Engineer: The target is a galectin, a sugar-binding protein, from the electric eel Electrophorus electricus. The site spans several strands and adjoining loops, and the binder is an antibody Fv, numbered sequentially along each chain.

Target sequence: KCLFSLQNKSYTEPIPGGLKLGQALFFQGVVPSDCERFVIDLKTGTKDDGNIAFHFSACMSHVCCDTFRNRAWEKQYNTAWSPFAKGAAFDMFMVIKQEGYEVIVNGQMFCMFNHRMPLESWFVDQQLTLLSIKWTMLI

Starting Fv: VH: EVQLVQSGAEVKKPGSSVKVSCKASGYTFTDSVMHWVRQAPGQGLEWIGEIAILFGEAKYNQKFKDRATLTVDKSTSTAYMELSSLRSEDTAVYYCARTDLYDGSLAMDVWGQGTLVTVSS VL: DIQMTQSPSSVSASVGDRVTITCKASQSIDDYLAWYQQKPGKSPKLLIYKAGNLQSGVPSRFSDSGSGTDFTLTISSLQPEDFATYFCQQVFSSPLTFGGGTKVEIK

Here is the predicted structure of the unmutated complex.
């Protein structure tokens, strides 16, 4: 069971053994009162320019999800609602389902981001999946 | 075909409340965010708030936070906007408008026909 | 709150003219902008969403350009049915806000 907290700076932690079907990531934190956007990335590879299997970019009015590979962003998947609010605490699960990542916020199913990258390919050579937690402030 | 049909025009006295209904058809009601937008005579568009149908949660423009209440009835596919403590400056056409939760547009792609609310003594 | 400043407030034009309307956001909204058309007595109609994306059923003479803070709606050859008021809207941050509108009138 992997636990992460939202913070003012980037937080990166390897996921021992990589993500597997039926596992979940749990995030708990408070959105800063001046936060316009925060980002959580589930990365593959061992470097900063590696692929991002699941980019979760949360604004206060919507959430944008995407994949970064082959040095490019793919097709954005936007949800026209954000369960996050400035200054509010939240709990969030990212559950690894057969079809994709099921995101549950404050106990309610929020969205599903379908797998674009094969889940098992992350573990063929037994490399760790790089997980990155970020948030972004806009002036 | 996707439609939003609103309740009829209302004439109200200052200090009273109004509740406008917006019945949705032709799509999966829970896959949407319902917005409420008003337009005073000869004026532009003003966003009152939104309710995410699936989640039953509303967000409000701060200007209306203490007077507006957005609710839904999933069994009848109907959204409601109630505005209390009415004043003459609340005279406007009130629109419901939906944004599809998942299609990526983030825009109000279907609008109701509007409900005129007139506040006069 | 993100303020949307729209100009001009009105324009007089003839059928066949090229019409350009501008919309400026008080801060960057990336490409999270929509354009609406409203005829008198009618509800608004979506024309363009997420800057550059034409809504289904909207004629190709409508287009937009821009990102960040400065956006432009263009009608390449004005038709009789295009005489209306046009609004921009940011969909980046709550509260969602609209421009003040641009009335396109027959000359």
């Amino acid at each position: 069971k992997c636990l992460f907290s939202l913070q003012n700076k980037s937080y990166t932690e390897p996921i021992p053994g990589g993500l597997k079907l039926g596992q979940a990531l749990f995030f708990q934190g408070v959105v800063p009162s001046d936060c316009e956007r925060f980002v959580i990335d589930l990365k593959t590879g061992t470097k900063d320019d590696g692929n991002i299997a699941f980019h979760f970019s949360a604004c206060m009015s919507h959430v944008c999800c995407d994949t970064f590979r082959n040095r490019a962003w793919e097709k954005q998947y936007n949800t026209a609602w954000s369960p996050f609010a400035k200054g509010a605490a939240f709990d969030m699960f990212m559950v690894i389902k057969q079809e994709g990542y099921e995101v549950i916020v404050n106990g309610q199913m929020f969205c599903m981001f379908n797998h674009r990258m094969p889940l098992e390919s992350w573990f063929v050579d037994q490399q760790l999946t790089l997980l990155s937690i970020k948030w972004t402030m806009l002036i | 075909e996707v439609q939003l049909v609103q309740s009829g025009a209302e004439v109200k006295k200052p200090g009273s409340s109004v509740k406008v209904s917006c019945k949705a058809s032709g799509y999966t009601f829970t896959d949407s965010v319902m917005h409420w937008v008003r337009q005073a005579p000869g004026q532009g568009l003003e966003w009152i708030g939104e309710i995410a149908i699936l989640f039953g949660e509303a967000k409000y423009n701060q200007k209306f936070k203490d007077r507006a209440t957005l609710t839904v009835d999933k069994s009848t596919s109907t959204a409601y906007m109630e505005l209390s403590s009415l004043r003459s400056e609340d005279t406007a056409v009130y629109y419901c408008a939906r944004t599809d939760l998942y299609d990526g547009s983030l825009a109000m792609d279907v609008w109701g026909q509007g409900t005129l609310v007139t506040v006069s003594s | 709150d993100i303020q949307m400043t729209q100009s001009p407030s009105s324009v007089s034009a003839s059928v066949g003219d090229r019409v350009t309307i501008t919309c400026k956001a008080s801060q960057s909204i990336d490409d999270y902008l929509a354009w609406y058309q409203q005829k008198p007595g009618k509800s608004p109609k979506l024309l363009i969403y997420k800057a550059g994306n034409l809504q289904s059923g909207v004629p190709s003479r409508f287009s937009d350009s821009g990102s960040g803070t400065d956006f432009t709606l263009t009608i390449s050859s004005l038709q009789p049915e295009d005489f209306a008021t046009y609004f921009c809207q940011q969909v980046f941050s709550s509260p969602l806000t609209f421009g003040g509108g641009t009335k396109v009138e027959i000359k």

Analyst: All structures and outcomes here are computed, not measured, with changes in binding reflecting how a structure prediction model rates each mutant's interface.

Engineer: What does light S94L do?

Analyst: The modelled interaction gets stronger, and this mutant becomes the incumbent. The CDR-L3 serine only grazes target M60 and S61, whereas leucine rests against S61. Its longer nonpolar side chain probably fills space that serine leaves open.

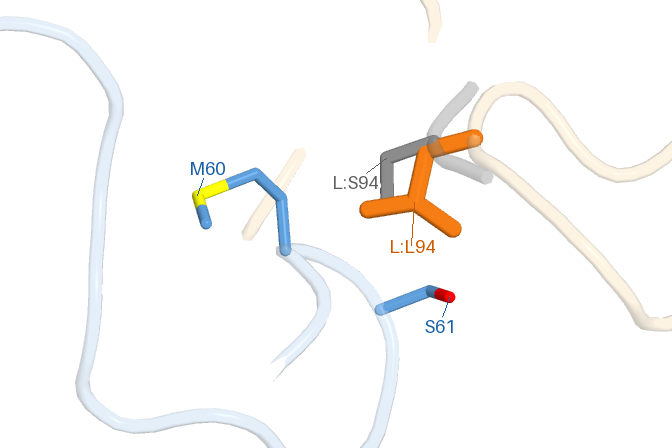
Light S94L beside target M60 and S61, with the old side chain gray, the new one orange and target residues blue. In every panel, a dashed line is a polar contact in that particular model; some don't hold up in repeat predictions, and the text doesn't count them.

Engineer: How about heavy V33F with heavy L101N?

Analyst: That pair is predicted to bind far more weakly. In the incumbent, V33 in CDR-H1 touches target A80 and W81, while L101 in CDR-H3 covers target T79, A80 and W81 and shares a backbone hydrogen bond with A80. The mutant has no reliable placement, so crowding by phenylalanine and lost hydrophobic contact with asparagine are only possibilities.

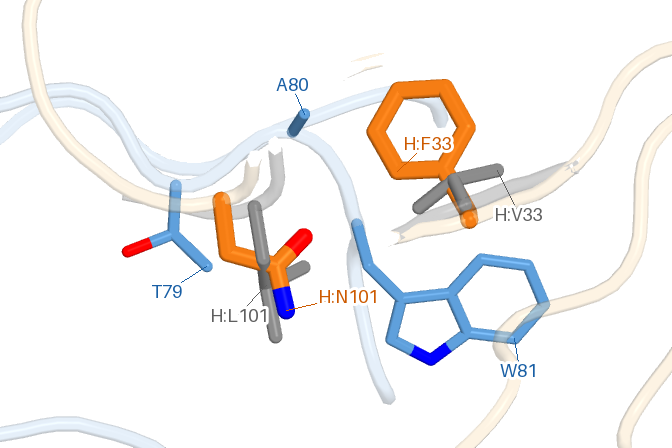
Heavy L101N and V33F overlaid on the incumbent's pose, with target T79, A80 and W81.

Engineer: And heavy F55Y with light F92K?

Analyst: It is much less likely to bind, by the model. F55 in CDR-H2 lies against target W81, Q108 and F110, and the backbone of F92 in CDR-L3 hydrogen-bonds to target S61. Both replacements add polarity, but the resulting structure is too uncertain to blame either.

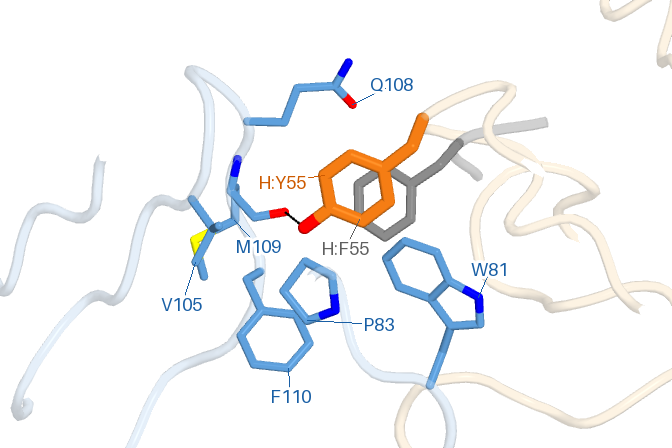
Heavy F55Y among target W81, P83, V105, Q108, M109 and F110.

Engineer: What if heavy V33F comes with light Y32S?

Analyst: The mutant underperforms badly in silico. It enlarges the valine beside target A80 and W81 and removes the CDR-L1 ring that meets target H62. Either could matter, and no dependable pose separates them.

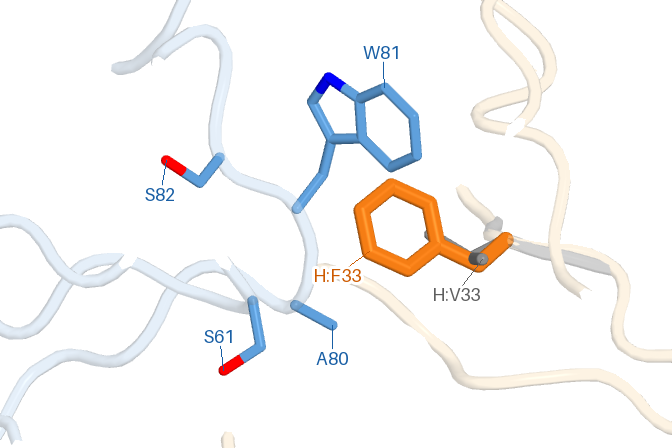
Heavy V33F overlaid on the incumbent's pose, with target S61, A80, W81 and S82.

Engineer: What about heavy F55Y with light L94S?

Analyst: This is computed to be highly unfavorable, so the incumbent keeps light L94. The mutations alter contacts with target W81, Q108 and F110 on the heavy side and target S61 on the light, and the model cannot place the result reliably. The mutant amounts to the starting Fv plus heavy F55Y, suggesting that tyrosine fits poorly in this background.

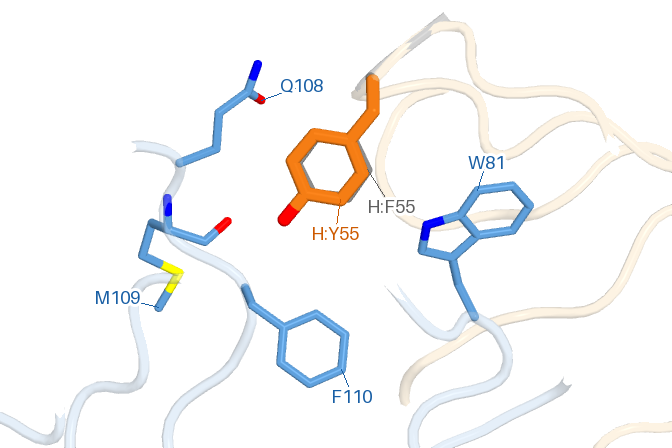
Heavy F55Y overlaid on the incumbent's pose, with target W81, Q108, M109 and F110.

Engineer: How do heavy I53V and light L96F fare?

Analyst: Together they outperform the incumbent in silico, and both are kept. Light L96 in CDR-L3 has no persistent target contact, but phenylalanine reaches target S61, while heavy L101 loses its packing against target A80. Neither residue at heavy 53 in CDR-H2 steadily engages the target. The added ring is a plausible explanation, though its effect is not isolated.

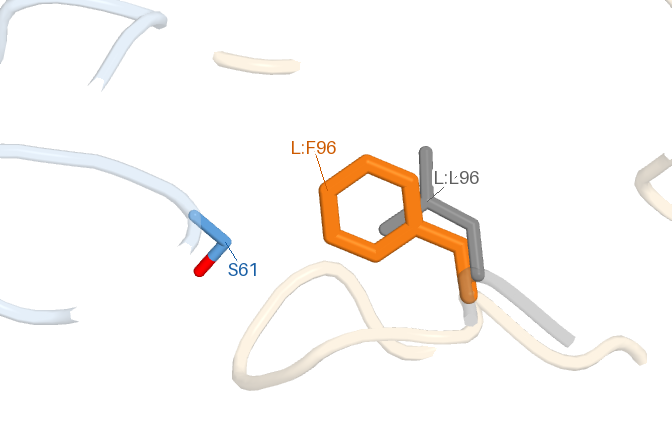
Light L96F beside target S61.

Engineer: What happens with heavy K59V?

Analyst: The modelled interaction gets much weaker. This CDR-H2 lysine lies along target W81 and hydrogen-bonds to the backbone of target M60 and S82. Valine has neither the reach nor a side-chain donor, which may be why no convincing complex emerges.

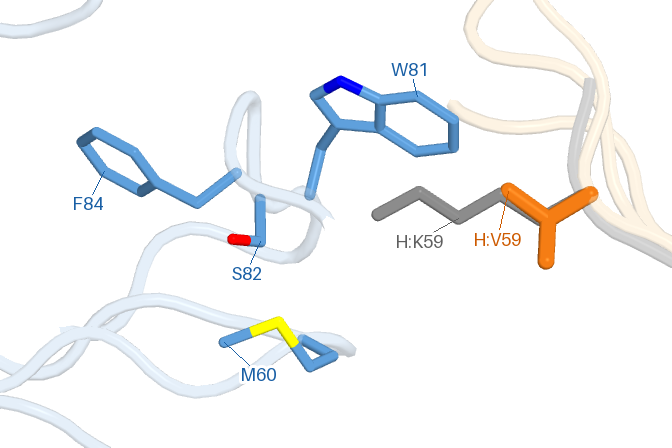
Heavy K59V overlaid on the incumbent's pose, with target M60, W81, S82 and F84.

Engineer: And heavy G104R?

Analyst: It is predicted to bind more weakly, so glycine stays. Both residues merely brush target N78, and the contacts do not explain the loss. CDR-H3 may benefit from glycine's backbone freedom here.

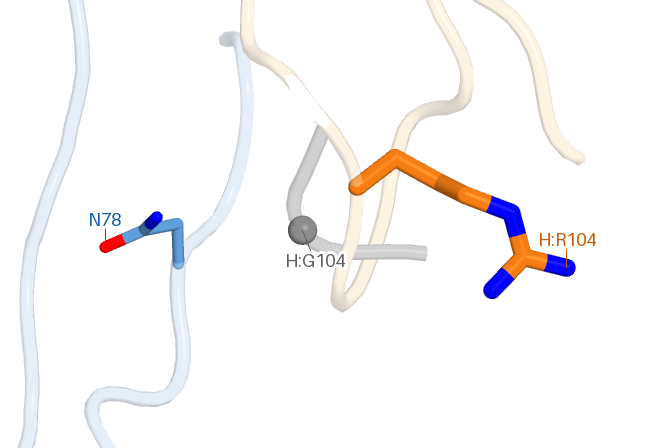
Heavy G104R beside target N78.

Engineer: What comes of heavy D100L with heavy M108F?

Analyst: The pair is computed to be favorable, and both join the incumbent. In CDR-H3, position 100 only skims target A80 before and after, and position 108 makes no lasting target contact. Elsewhere, heavy T99 settles against target A80 and heavy K59 gains a hydrogen bond to the backbone of target F84, although heavy E50 and K59 lose their packing with target W81. The benefit may be indirect, through the shape of the loop.

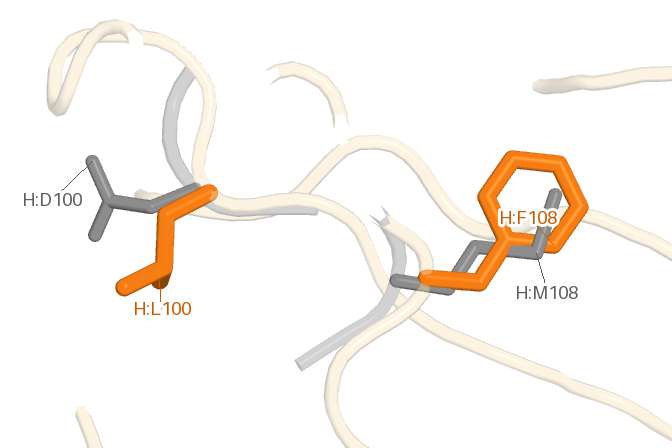
Heavy D100L and M108F, with no target residue near enough to draw.

Engineer: How does heavy E50R with light L94D compare?

Analyst: Predicted binding is about the same, and the incumbent stands. Heavy E50 in CDR-H2 has only glancing contact with target A80 and W81, whereas arginine lies against W81 and hydrogen-bonds to the backbone of target S61. Heavy V33, K59 and Y102 also gain packing. However, light D94 gives up most of leucine's contact with target S61, and the bond from heavy K59 to target F84 goes. Gains and losses may cancel.

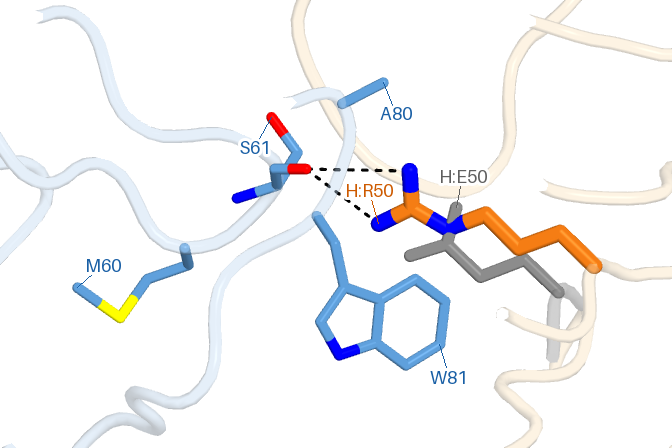
Heavy E50R with target M60, S61, A80 and W81.

Engineer: What does heavy V33Y do?

Analyst: By the model, it makes the Fv far less likely to bind. Valine sits against target A80, and the tyrosine mutant has no trustworthy pose. Together with both heavy V33F mutants, this suggests there is too little room for an aromatic ring.

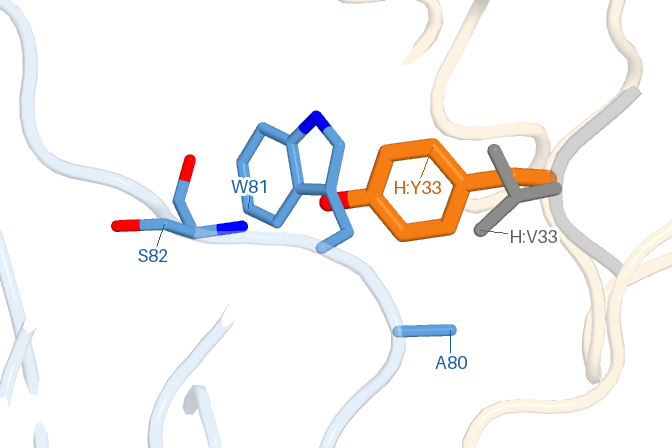
Heavy V33Y overlaid on the incumbent's pose, with target A80, W81 and S82.

Engineer: And heavy E57I with heavy K59Y?

Analyst: They underperform by a wide margin in silico. In the incumbent's CDR-H2, E57 leans on target W81, and K59 bonds to the backbone of target M60, S82 and F84. The new contacts cannot be read with confidence. Losing the lysine's ammonium group is a likely cause, given heavy K59V, but the isoleucine could contribute.

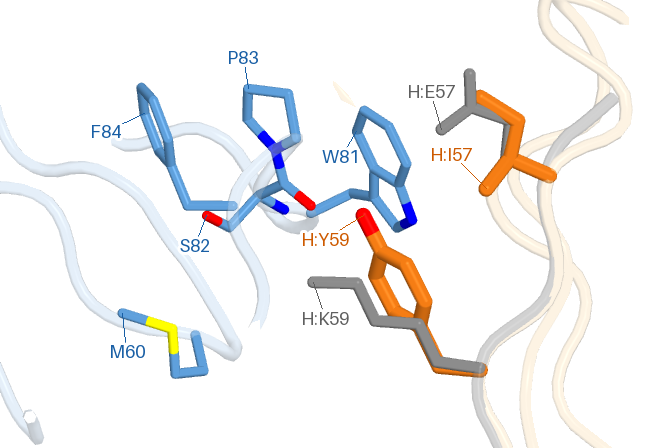
Heavy K59Y and E57I overlaid on the incumbent's pose, with target M60, W81, S82, P83 and F84.

Engineer: What about heavy F55I with heavy E57K?

Analyst: The modelled interaction weakens, and neither is kept. Isoleucine retains phenylalanine's contacts with target W81 and Q108 but misses F110, and lysine hardly meets the W81 ring that glutamate lies against. Heavy K59 regains contact with target W81, and light D30 forms a salt bridge with target R37, apparently without making up the difference.

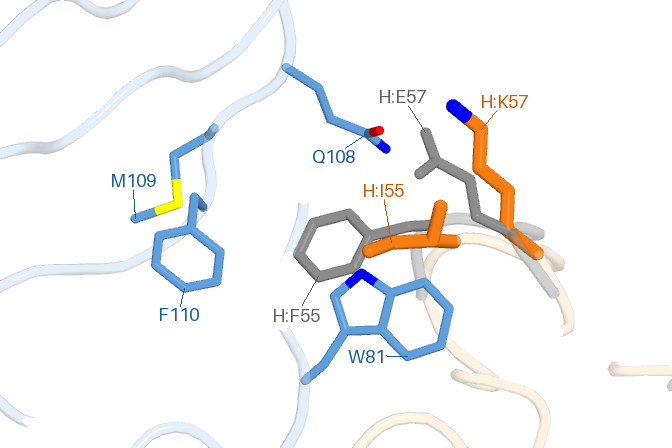
Heavy F55I and E57K with target W81, Q108, M109 and F110.

Engineer: How does light K50R fare?

Analyst: It is computed to be roughly neutral, so lysine remains. Either residue at this CDR-L2 position hydrogen-bonds to target Q76, as suits two long, positively charged donors. Heavy T99 loses its packing with target A80 at no evident net cost.

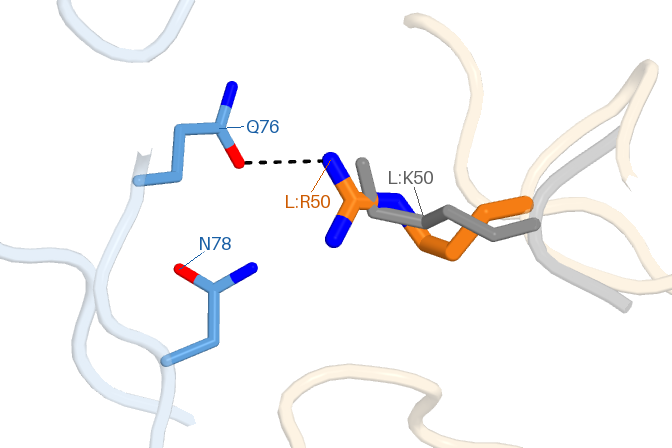
Light K50R with target Q76 and N78.

Engineer: And heavy S105E?

Analyst: This mutant is predicted to bind more tightly and becomes the incumbent. The CDR-H3 serine has no consistent target contact, and glutamate just reaches target N78. Heavy E50 and K59 now rest against target W81 and heavy Y102 against target Y77, while K59 loses its bond to target F84. With so little direct contact, the gain may come from how the surrounding interface settles.

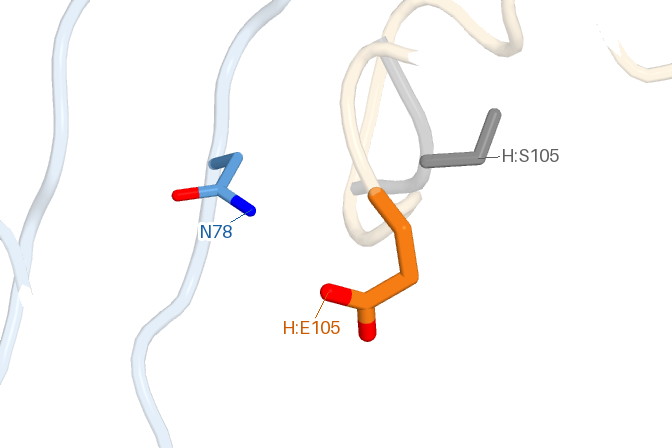
Heavy S105E beside target N78.

Engineer: What do heavy F55Y and heavy Y102I do together?

Analyst: They underperform in silico, and the incumbent is unchanged. Heavy Y55 keeps contact with target W81, adds Q108, and trades packing against F110 for a hydrogen bond to its backbone. In CDR-H3, I102 still touches target Y77 and T79 but lacks tyrosine's contact with target C111 and its bond to the F110 backbone.

Nearby, heavy D103 loses its salt bridge to target K75 and its contact with Y77, and heavy G104 loses its backbone bond to target N78. New bonds from heavy D103 and E105 to that asparagine, and packing of heavy L101 against target T79, do not appear to compensate. Neither mutation can be blamed alone.

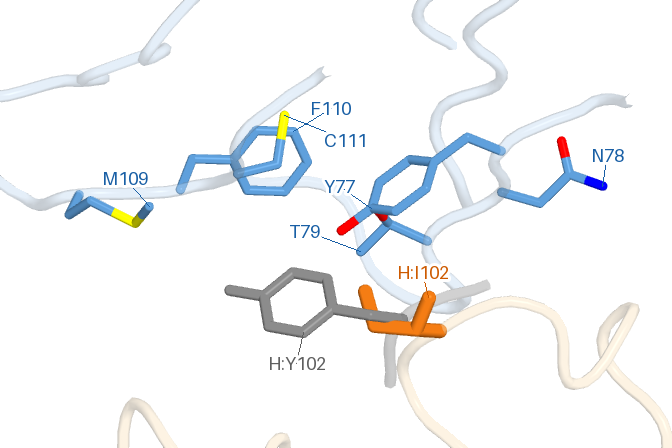
Heavy Y102I with target Y77, N78, T79, M109, F110 and C111.

Engineer: Which design ranks highest overall?

Analyst: The one carrying light S94L and L96F with heavy I53V, D100L, S105E and M108F. It is predicted to bind far more tightly than the starting Fv, with a confidently modelled interface.

Its sequence: VH: EVQLVQSGAEVKKPGSSVKVSCKASGYTFTDSVMHWVRQAPGQGLEWIGEIAVLFGEAKYNQKFKDRATLTVDKSTSTAYMELSSLRSEDTAVYYCARTLLYDGELAFDVWGQGTLVTVSS VL: DIQMTQSPSSVSASVGDRVTITCKASQSIDDYLAWYQQKPGKSPKLLIYKAGNLQSGVPSRFSDSGSGTDFTLTISSLQPEDFATYFCQQVFSLPFTFGGGTKVEIK

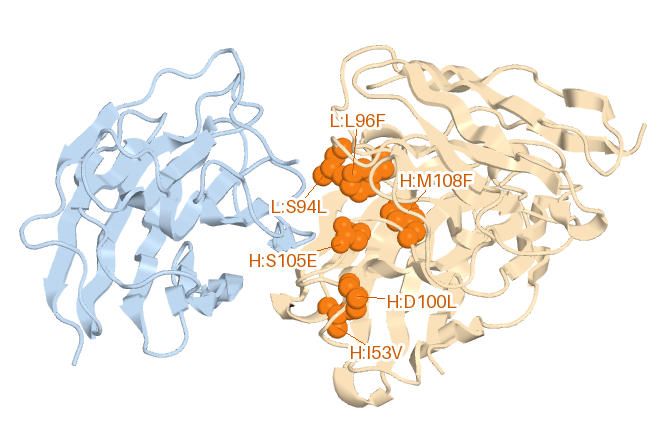
The whole final complex, with the target pale blue, the binder pale orange and side chains that differ from the start as orange spheres.

Engineer: So what does this target want from a binder?

Analyst: The predictions favor surrounding target W81 with heavy E50, A52, F55, E57 and K59. Lysine suits heavy 59, probably because it also reaches the backbone of target M60 and S82, and phenylalanine at heavy 55 spans target W81 and F110. Beside target A80, they favor a compact valine at heavy 33.

CDR-H3 supplies backbone hydrogen bonds, from heavy L101 to target A80 and from heavy D103 and G104 to target N78. The favored loop has tyrosine at heavy 102 for packing and hydrogen bonding, an acid at 103 facing target K75, glycine at 104, glutamate at 105, and leucine at 106 against target H62, N78 and A80. On the light chain, Y32 covers target H62, and sizeable nonpolar side chains at 94 and 96 meet target S61.

The clearest things to avoid, by the model, are an aromatic ring at heavy 33, loss of the lysine at heavy 59 and arginine at heavy 104. Replacing heavy F55 or Y102 also looks unfavorable, though that evidence comes from paired mutations.